A helical tyrosine of bacterial adenosylcobinamide kinase marks the target site, which extends across neighboring helices and several loops bearing charged side chains.

Target sequence: MTKRTILLIGGARSGKSNYAEALARETGDDVLFVATAEAGDDEMKRRIEVHKKARPAHWHTLETSCGVGGCIAEDKRIYDVVVLDCITPLTTNVLCKHMAVDGDDVSETAVENDVKVKINSIIEAMRQSSATYIIVSNEVGEGIIPLGASTRIYRDVLGRANQMLANACDEVYLMVAGIPLRIKPQ

The binder is a 68-residue miniprotein that meets this surface mainly through three strands.

Starting sequence: GYERVKELAREYARKYKADPDNIKYFSGEKEDIHIASAFKPGTNIVYYILIINDGDDYDVYVAHRPKN

The two are predicted to dock like this:
Amino acid sequence: MTKRTILLIGGARSGKSNYAEALARETGDDVLFVATAEAGDDEMKRRIEVHKKARPAHWHTLETSCGVGGCIAEDKRIYDVVVLDCITPLTTNVLCKHMAVDGDDVSETAVENDVKVKINSIIEAMRQSSATYIIVSNEVGEGIIPLGASTRIYRDVLGRANQMLANACDEVYLMVAGIPLRIKPQ
Amino acid sequence: GYERVKELAREYARKYKADPDNIKYFSGEKEDIHIASAFKPGTNIVYYILIINDGDDYDVYVAHRPKN
């Protein structure tokens, strides 16, 4: 079985998460599902639990908001597939860490360096694994109008993270209305 | 539109027991990515609410950190 490294990029309700799960089912039985969403209240906990119950019961779930690559590397089990859903909360947490509380001051260099470290850790875990990797991220617009500092930095940094992942992955798909459009390899 | 972004920011502030009446916005009204913040009363916690608009659909992500 030849391992695949796959990046799925799409907007809200593009079907990227559903497609990632479907592709994992088709690829192998031993799946690690890495969920980056965090519960903030009892209602959110219920939503997370409902989503978890919808997945096959034999899949392993790793719930982490920090050190995604490190947490994967510490898991010594051998999987057929690793699903990482999603890169976006990782980038959001980094930005939040670096934003000024009382203003729109944020060091782009600090945010970019922190995100690069975290993305490189994921790439390293992927390269050292025999498993197929399916990574989910958001497509963000390439806006021409720079408005707020934090919004511009977020867009640029998430875009660069997606570029790093696209370079590291063998296959890249743009998800449109539940349909995968392969953009790498062309 | 932007009115929906404001509704979502207030909704998620309430869900995290942050102050929905004192939300600070860090993004332009016409963007597809919006960032807002709200303090959790009586604590050292600030919540950041990221809202990504893709047409009529929205993804919302929340992060938090201490003010210090």

All complexes are modeled, and all outcomes are predictions drawn from them rather than measurements. Each round edits the parent, the best binder so far, and is compared with it.

## Round 1

S37R/R65K is computed to be favorable and becomes the parent. Binder Ser37 has no steady contact, whereas the longer arginine hydrogen-bonds to the backbone of target Val101. Binder Lys65 keeps the old arginine's bonds to the backbone of target Cys96 and Met99 but stops packing against Lys97. The added bond may explain the gain, although neither edit is tested alone.

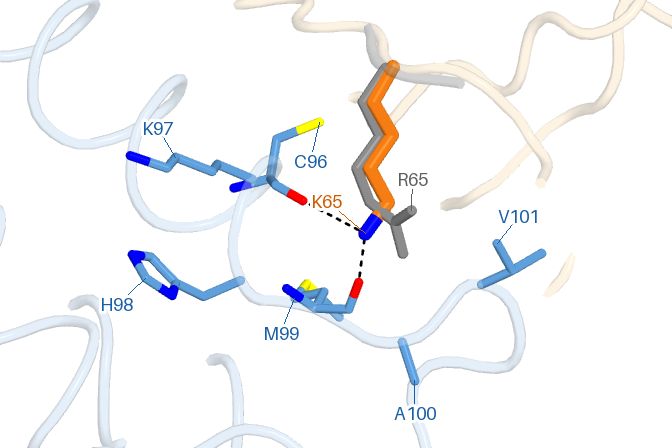
R65K beside target Cys96, Lys97 and Met99, with the old side chain gray, the new one orange and target residues blue. Here and below, any dashes link polar atoms that lie close in one sampled model; only those that persist from model to model count as bonds in the text.

## Round 2

L50F is computed to be favorable and is carried forward. Leucine on the binder's second strand touches only target Tyr154, while phenylalanine also reaches Thr92 and Leu95. The larger ring probably fills the space between these two target helices more completely.

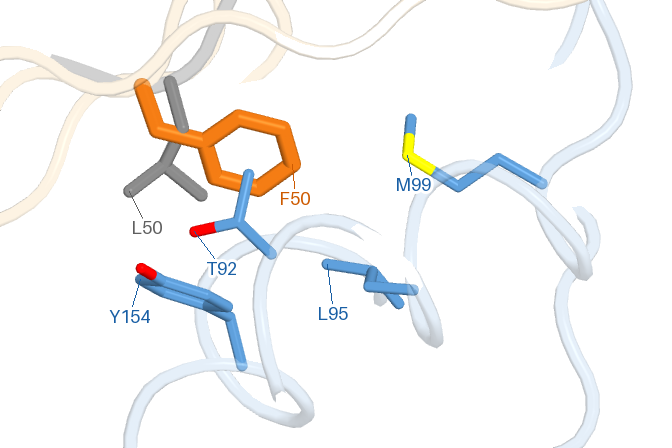
L50F among target Thr92, Leu95, Met99 and Tyr154.

## Round 3

The pair R37P/D54Q is computed to be unfavorable and is dropped. Proline loses the arginine's contacts with target Val101 and its salt bridge to Asp102, and it generally suits strands poorly. Binder Gln54 trades a bond to the backbone of target Ala12 for one to that of Glu139. Either change could carry the cost.

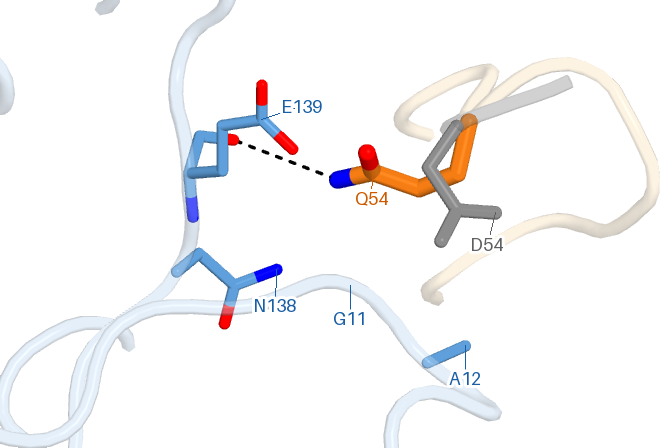
D54Q near target Gly11, Ala12 and Glu139.

## Round 4

Computed to be favorable, I52L joins the parent. Both isomers rest against target Asn138 and Tyr154, so the local contacts do not explain the gain. Elsewhere, binder Lys40 and Tyr47 gain polar contacts with target Asp41, which may reflect a small shift in how the binder sits.

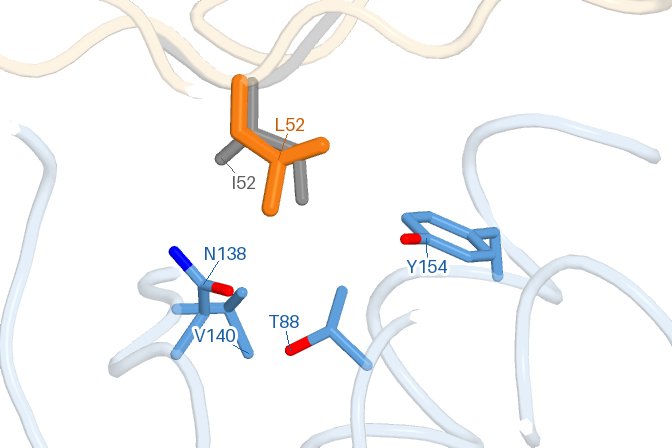
I52L beside target Asn138, Val140 and Tyr154.

## Round 5

K15M/K17Y/Y48F is computed to be favorable, and all three edits are kept. Binder Met15 removes a positive charge near target Arg47. In the adjoining loop, binder Tyr17 packs against target Met44 and Arg47, where lysine has no steady contact. Binder Phe48 still covers target Cys96 and Met99 but gives up the tyrosine's bonds to the Ala100 and Val101 backbone. Added packing and reduced repulsion plausibly outweigh that loss.

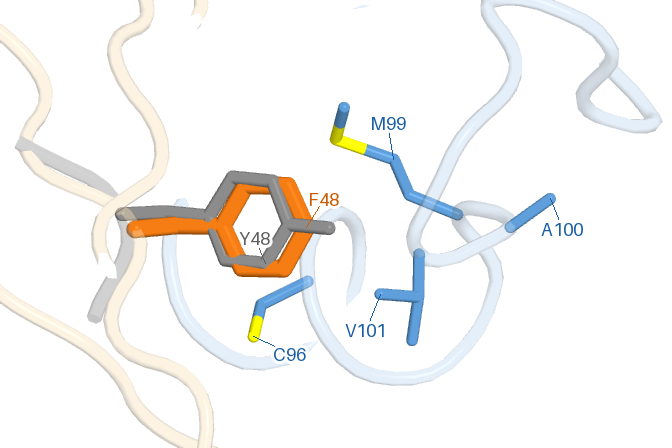
Y48F with target Cys96, Met99, Ala100 and Val101.

## Round 6

F26Y/D32N is computed to be neutral, so the parent stands. Binder Tyr26 gains a bond to the backbone of target Val101 but loses packing against Gly103. Binder Asn32 replaces a salt bridge to target Arg155 with hydrogen bonds to that residue and the Glu142 backbone. These exchanges in the binder's loop may roughly cancel.

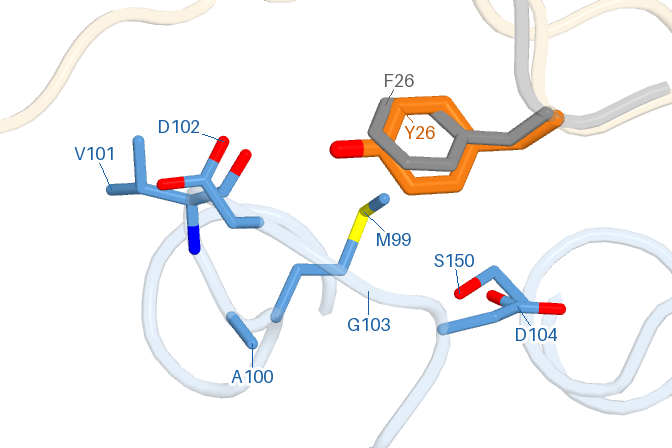
F26Y beside target Met99, Val101, Gly103 and Asp104.

## Round 7

Together, F50L/V62Y are computed to be strongly unfavorable and are discarded. Returning binder position 50 to leucine gives up target Thr92 and Leu95, reversing the favorable edit of round 2. Binder Tyr62 reaches target Met44 and the Glu38 backbone, where valine makes little contact, but its own effect cannot be separated.

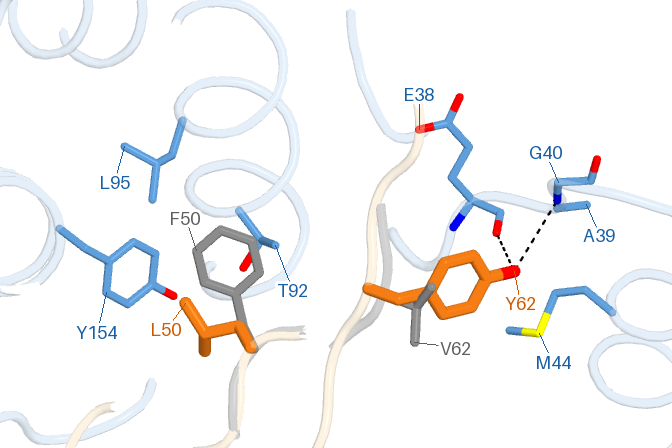
F50L/V62Y with target Glu38, Met44, Thr92, Leu95 and Tyr154.

## Round 8

On its own, F50G is computed to be unfavorable, and the parent keeps phenylalanine. Glycine loses target Thr92 and Leu95 and only grazes Tyr154. Binder Ile35 and Ala63 pick up contacts on this patch, apparently too little to replace the ring.

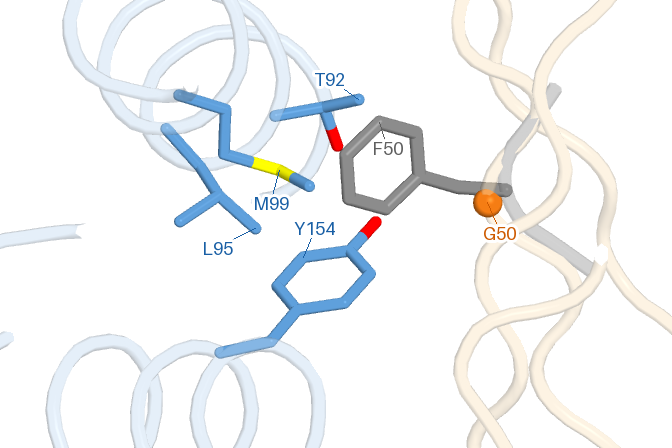
F50G among target Thr92, Leu95 and Tyr154.

## Round 9

I35V/I45R/F50I, computed to be strongly unfavorable, is set aside. The shorter binder Val35 loses target Thr151, and binder Ile50 misses target Leu95. Binder Arg45 exchanges packing against target Asp41 for a bond to the Gly40 backbone. Thinner packing is a likely cause, though no single edit can be blamed.

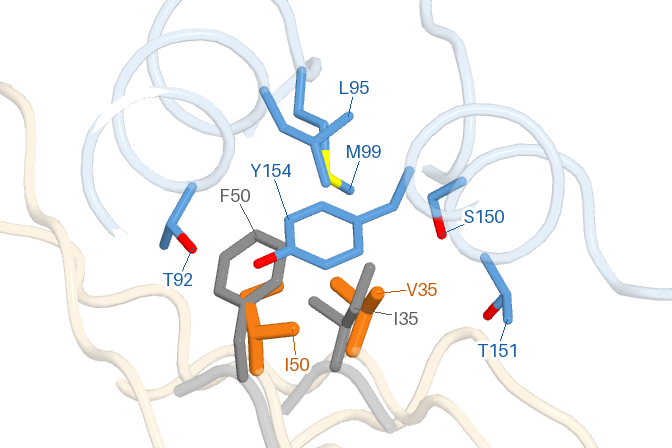
I35V/F50I with target Thr92, Leu95, Thr151 and Tyr154.

## Round 10

E31Q/K65F is computed to be unfavorable and is not kept. Binder Gln31 rests against target Leu147 instead of hydrogen-bonding to Thr151. Binder Phe65 packs against target Lys97, Ala100 and Val101 but cannot supply the lysine's bonds to the Cys96, Lys97 and Met99 backbone. Carbonyls exposed at this helix end probably prefer a positively charged donor.

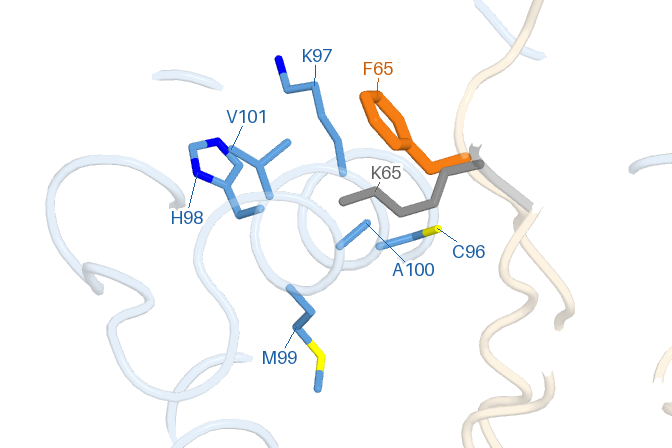
K65F beside target residues Cys96 through Val101.

## Round 11

For Y16W/A63K, the result is computed to be strongly unfavorable, leaving the parent unchanged. On the binder's helix, Trp16 loses the tyrosine's packing against target Gly40 and Met44. Binder Lys63 adds target Thr92 to the alanine's contacts with Asn93 and Cys96, but may force a charge into a tight space. Polar contacts with target Asp41 also disappear.

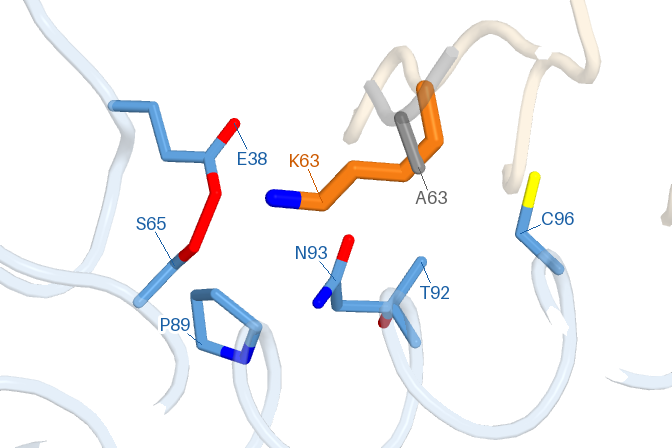
A63K facing target Thr92, Asn93 and Cys96.

## Round 12

Y16I/S27N/R37V is also computed to be strongly unfavorable and is dropped. Binder Ile16 keeps target Met44 but loses Gly40, while binder Val37 forfeits the bonds to target Val101 and Asp102. New packing of binder Asn27 against target Thr151 appears insufficient to compensate.

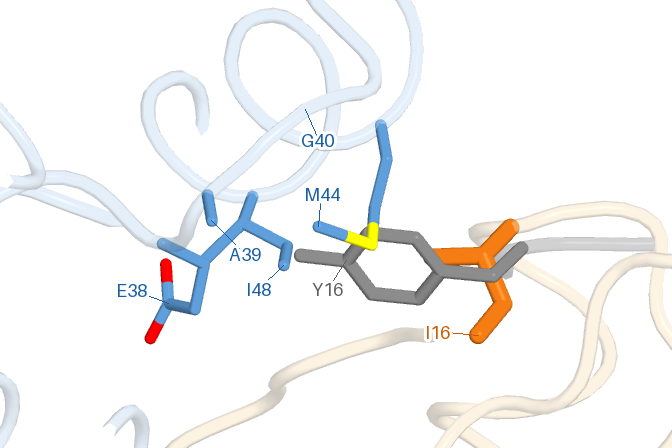
Y16I near target Gly40 and Met44.

## Round 13

Computed to be strongly unfavorable, Y61Q/A63Y goes no further. Binder Gln61 keeps target Pro89 and hydrogen-bonds to Thr92, but loses Thr88 and Asn138. Binder Tyr63 touches more of the target than alanine does, including Glu38 and the Pro89 backbone. As in round 11, polar contacts with target Asp41 vanish, suggesting that bulk here displaces the binder.

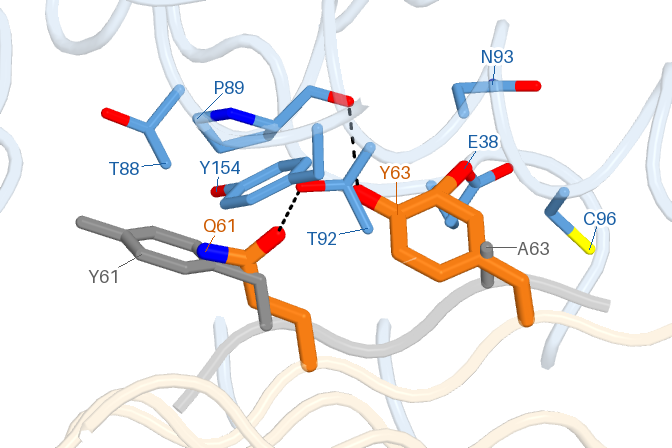
Y61Q/A63Y with target Glu38, Thr88, Pro89 and Thr92.

## Round 14

The single edit D59Y is computed to be strongly unfavorable and is rejected. Aspartate on the binder's third strand forms a salt bridge with target Lys16 and a hydrogen bond with Asn138. Tyrosine instead hydrogen-bonds to target Lys16 and the Gly11 and Ala12 backbone, while polar contacts with Asp41 are lost elsewhere. A compact negative charge seems to matter more than extra contact.

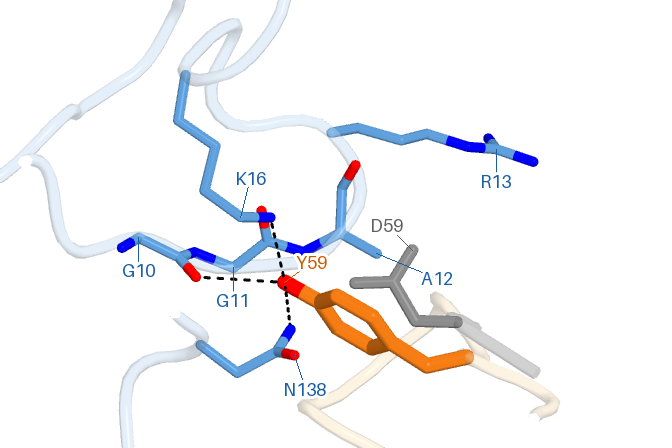
D59Y beside target Gly11, Ala12, Lys16 and Asn138.

## Round 15

D32N/H64F is computed to make little difference, and the parent stays. Binder Asn32 again gives up the salt bridge to target Arg155 and bonds to the Glu142 backbone. Binder Phe64 replaces the histidine's hydrogen bond to target Glu38 with packing, while retaining Gly40 and Asp41. Both positions appear to tolerate these similarly shaped replacements.

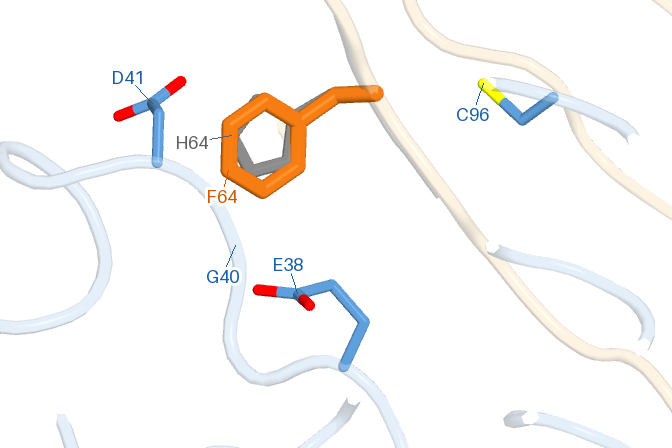
H64F near target Glu38, Gly40 and Asp41.

## Round 16

The combination K30Y/D59S/P66F is computed to be unfavorable and is not adopted. Binder Tyr30 and Phe66 scarcely reach the target. Binder Ser59 keeps the bond to target Asn138 but loses Ala12 and the Lys16 salt bridge, consistent with a preference for negative charge here.

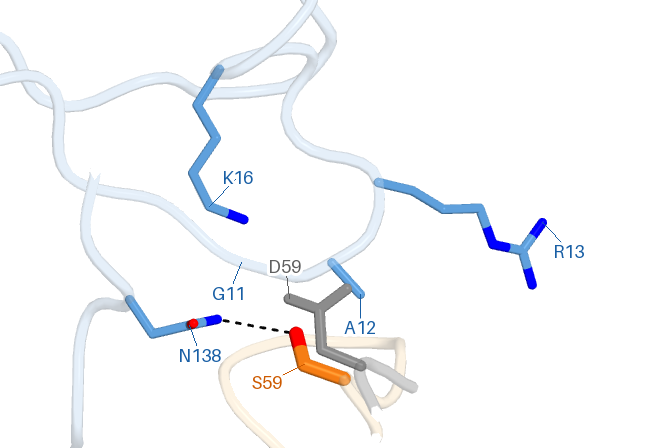
D59S beside target Ala12, Lys16 and Asn138.

## Round 17

R37D is computed to be unfavorable, so arginine stays. Aspartate loses the contacts with target Val101 and sets a negative charge beside target Asp102, presumably turning attraction into repulsion.

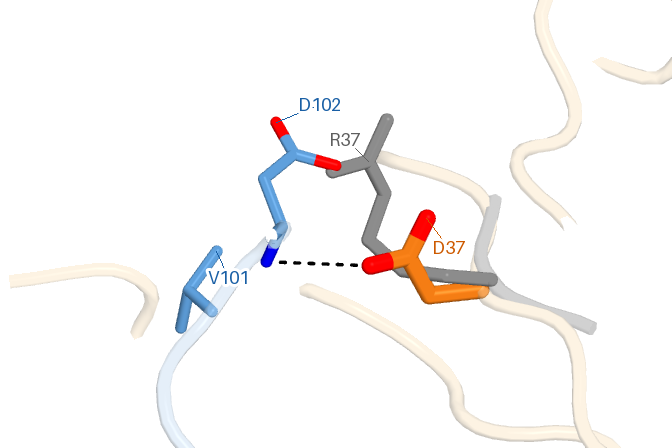
R37D next to target Val101 and Asp102.

## Round 18

R37V is likewise computed to be unfavorable and is not kept. Valine only brushes target Val101 and cannot pair with Asp102. Because an uncharged replacement also fares worse, the arginine's own interactions probably contribute.

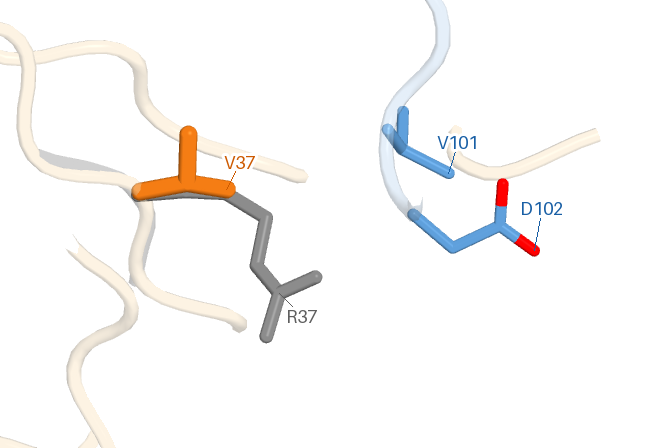
R37V next to target Val101 and Asp102.

## Overall ranking

The best design is the parent from round 5, carrying K15M/K17Y/S37R/Y48F/L50F/I52L/R65K. It is computed to be strongly favorable relative to the start, and its interface is predicted with confidence.

Final sequence: GYERVKELAREYARMYYADPDNIKYFSGEKEDIHIARAFKPGTNIVYFIFILNDGDDYDVYVAHKPKN

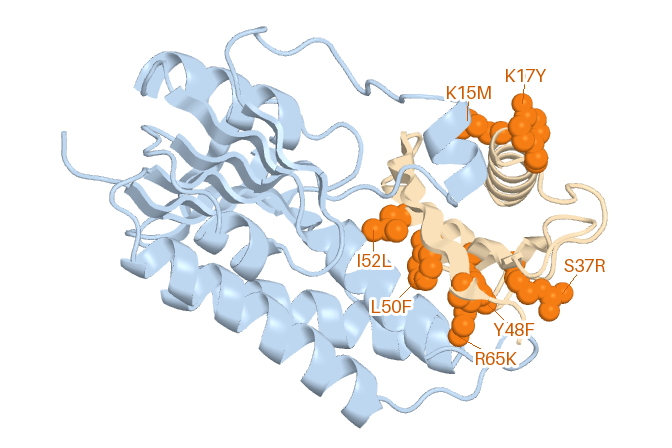
The final complex, with the target pale blue, the binder pale orange and side chains that differ from the start as orange spheres.

## What the predictions favor

The clearest preferences come from single edits. The predictions favor phenylalanine at binder position 50, spanning target Thr92, Leu95 and Tyr154, with leucine rather than isoleucine at position 52. They also favor matched charges on either side, with binder Arg37 facing target Val101 and Asp102, and binder Asp59 facing target Lys16 and Asn138.

Combined edits give less certain support to binder Tyr16 and Tyr17 against target Met44, binder Ile35 and Phe48 against target Met99, and binder Tyr61 across target Thr88, Pro89 and Asn138. They also suggest keeping binder position 63 small and a hydrogen-bond donor such as lysine at position 65.

The predictions disfavor shrinking binder position 50, removing the charge at 37 or 59 and, less certainly, adding bulk at 63, even when the larger side chain touches more of the target.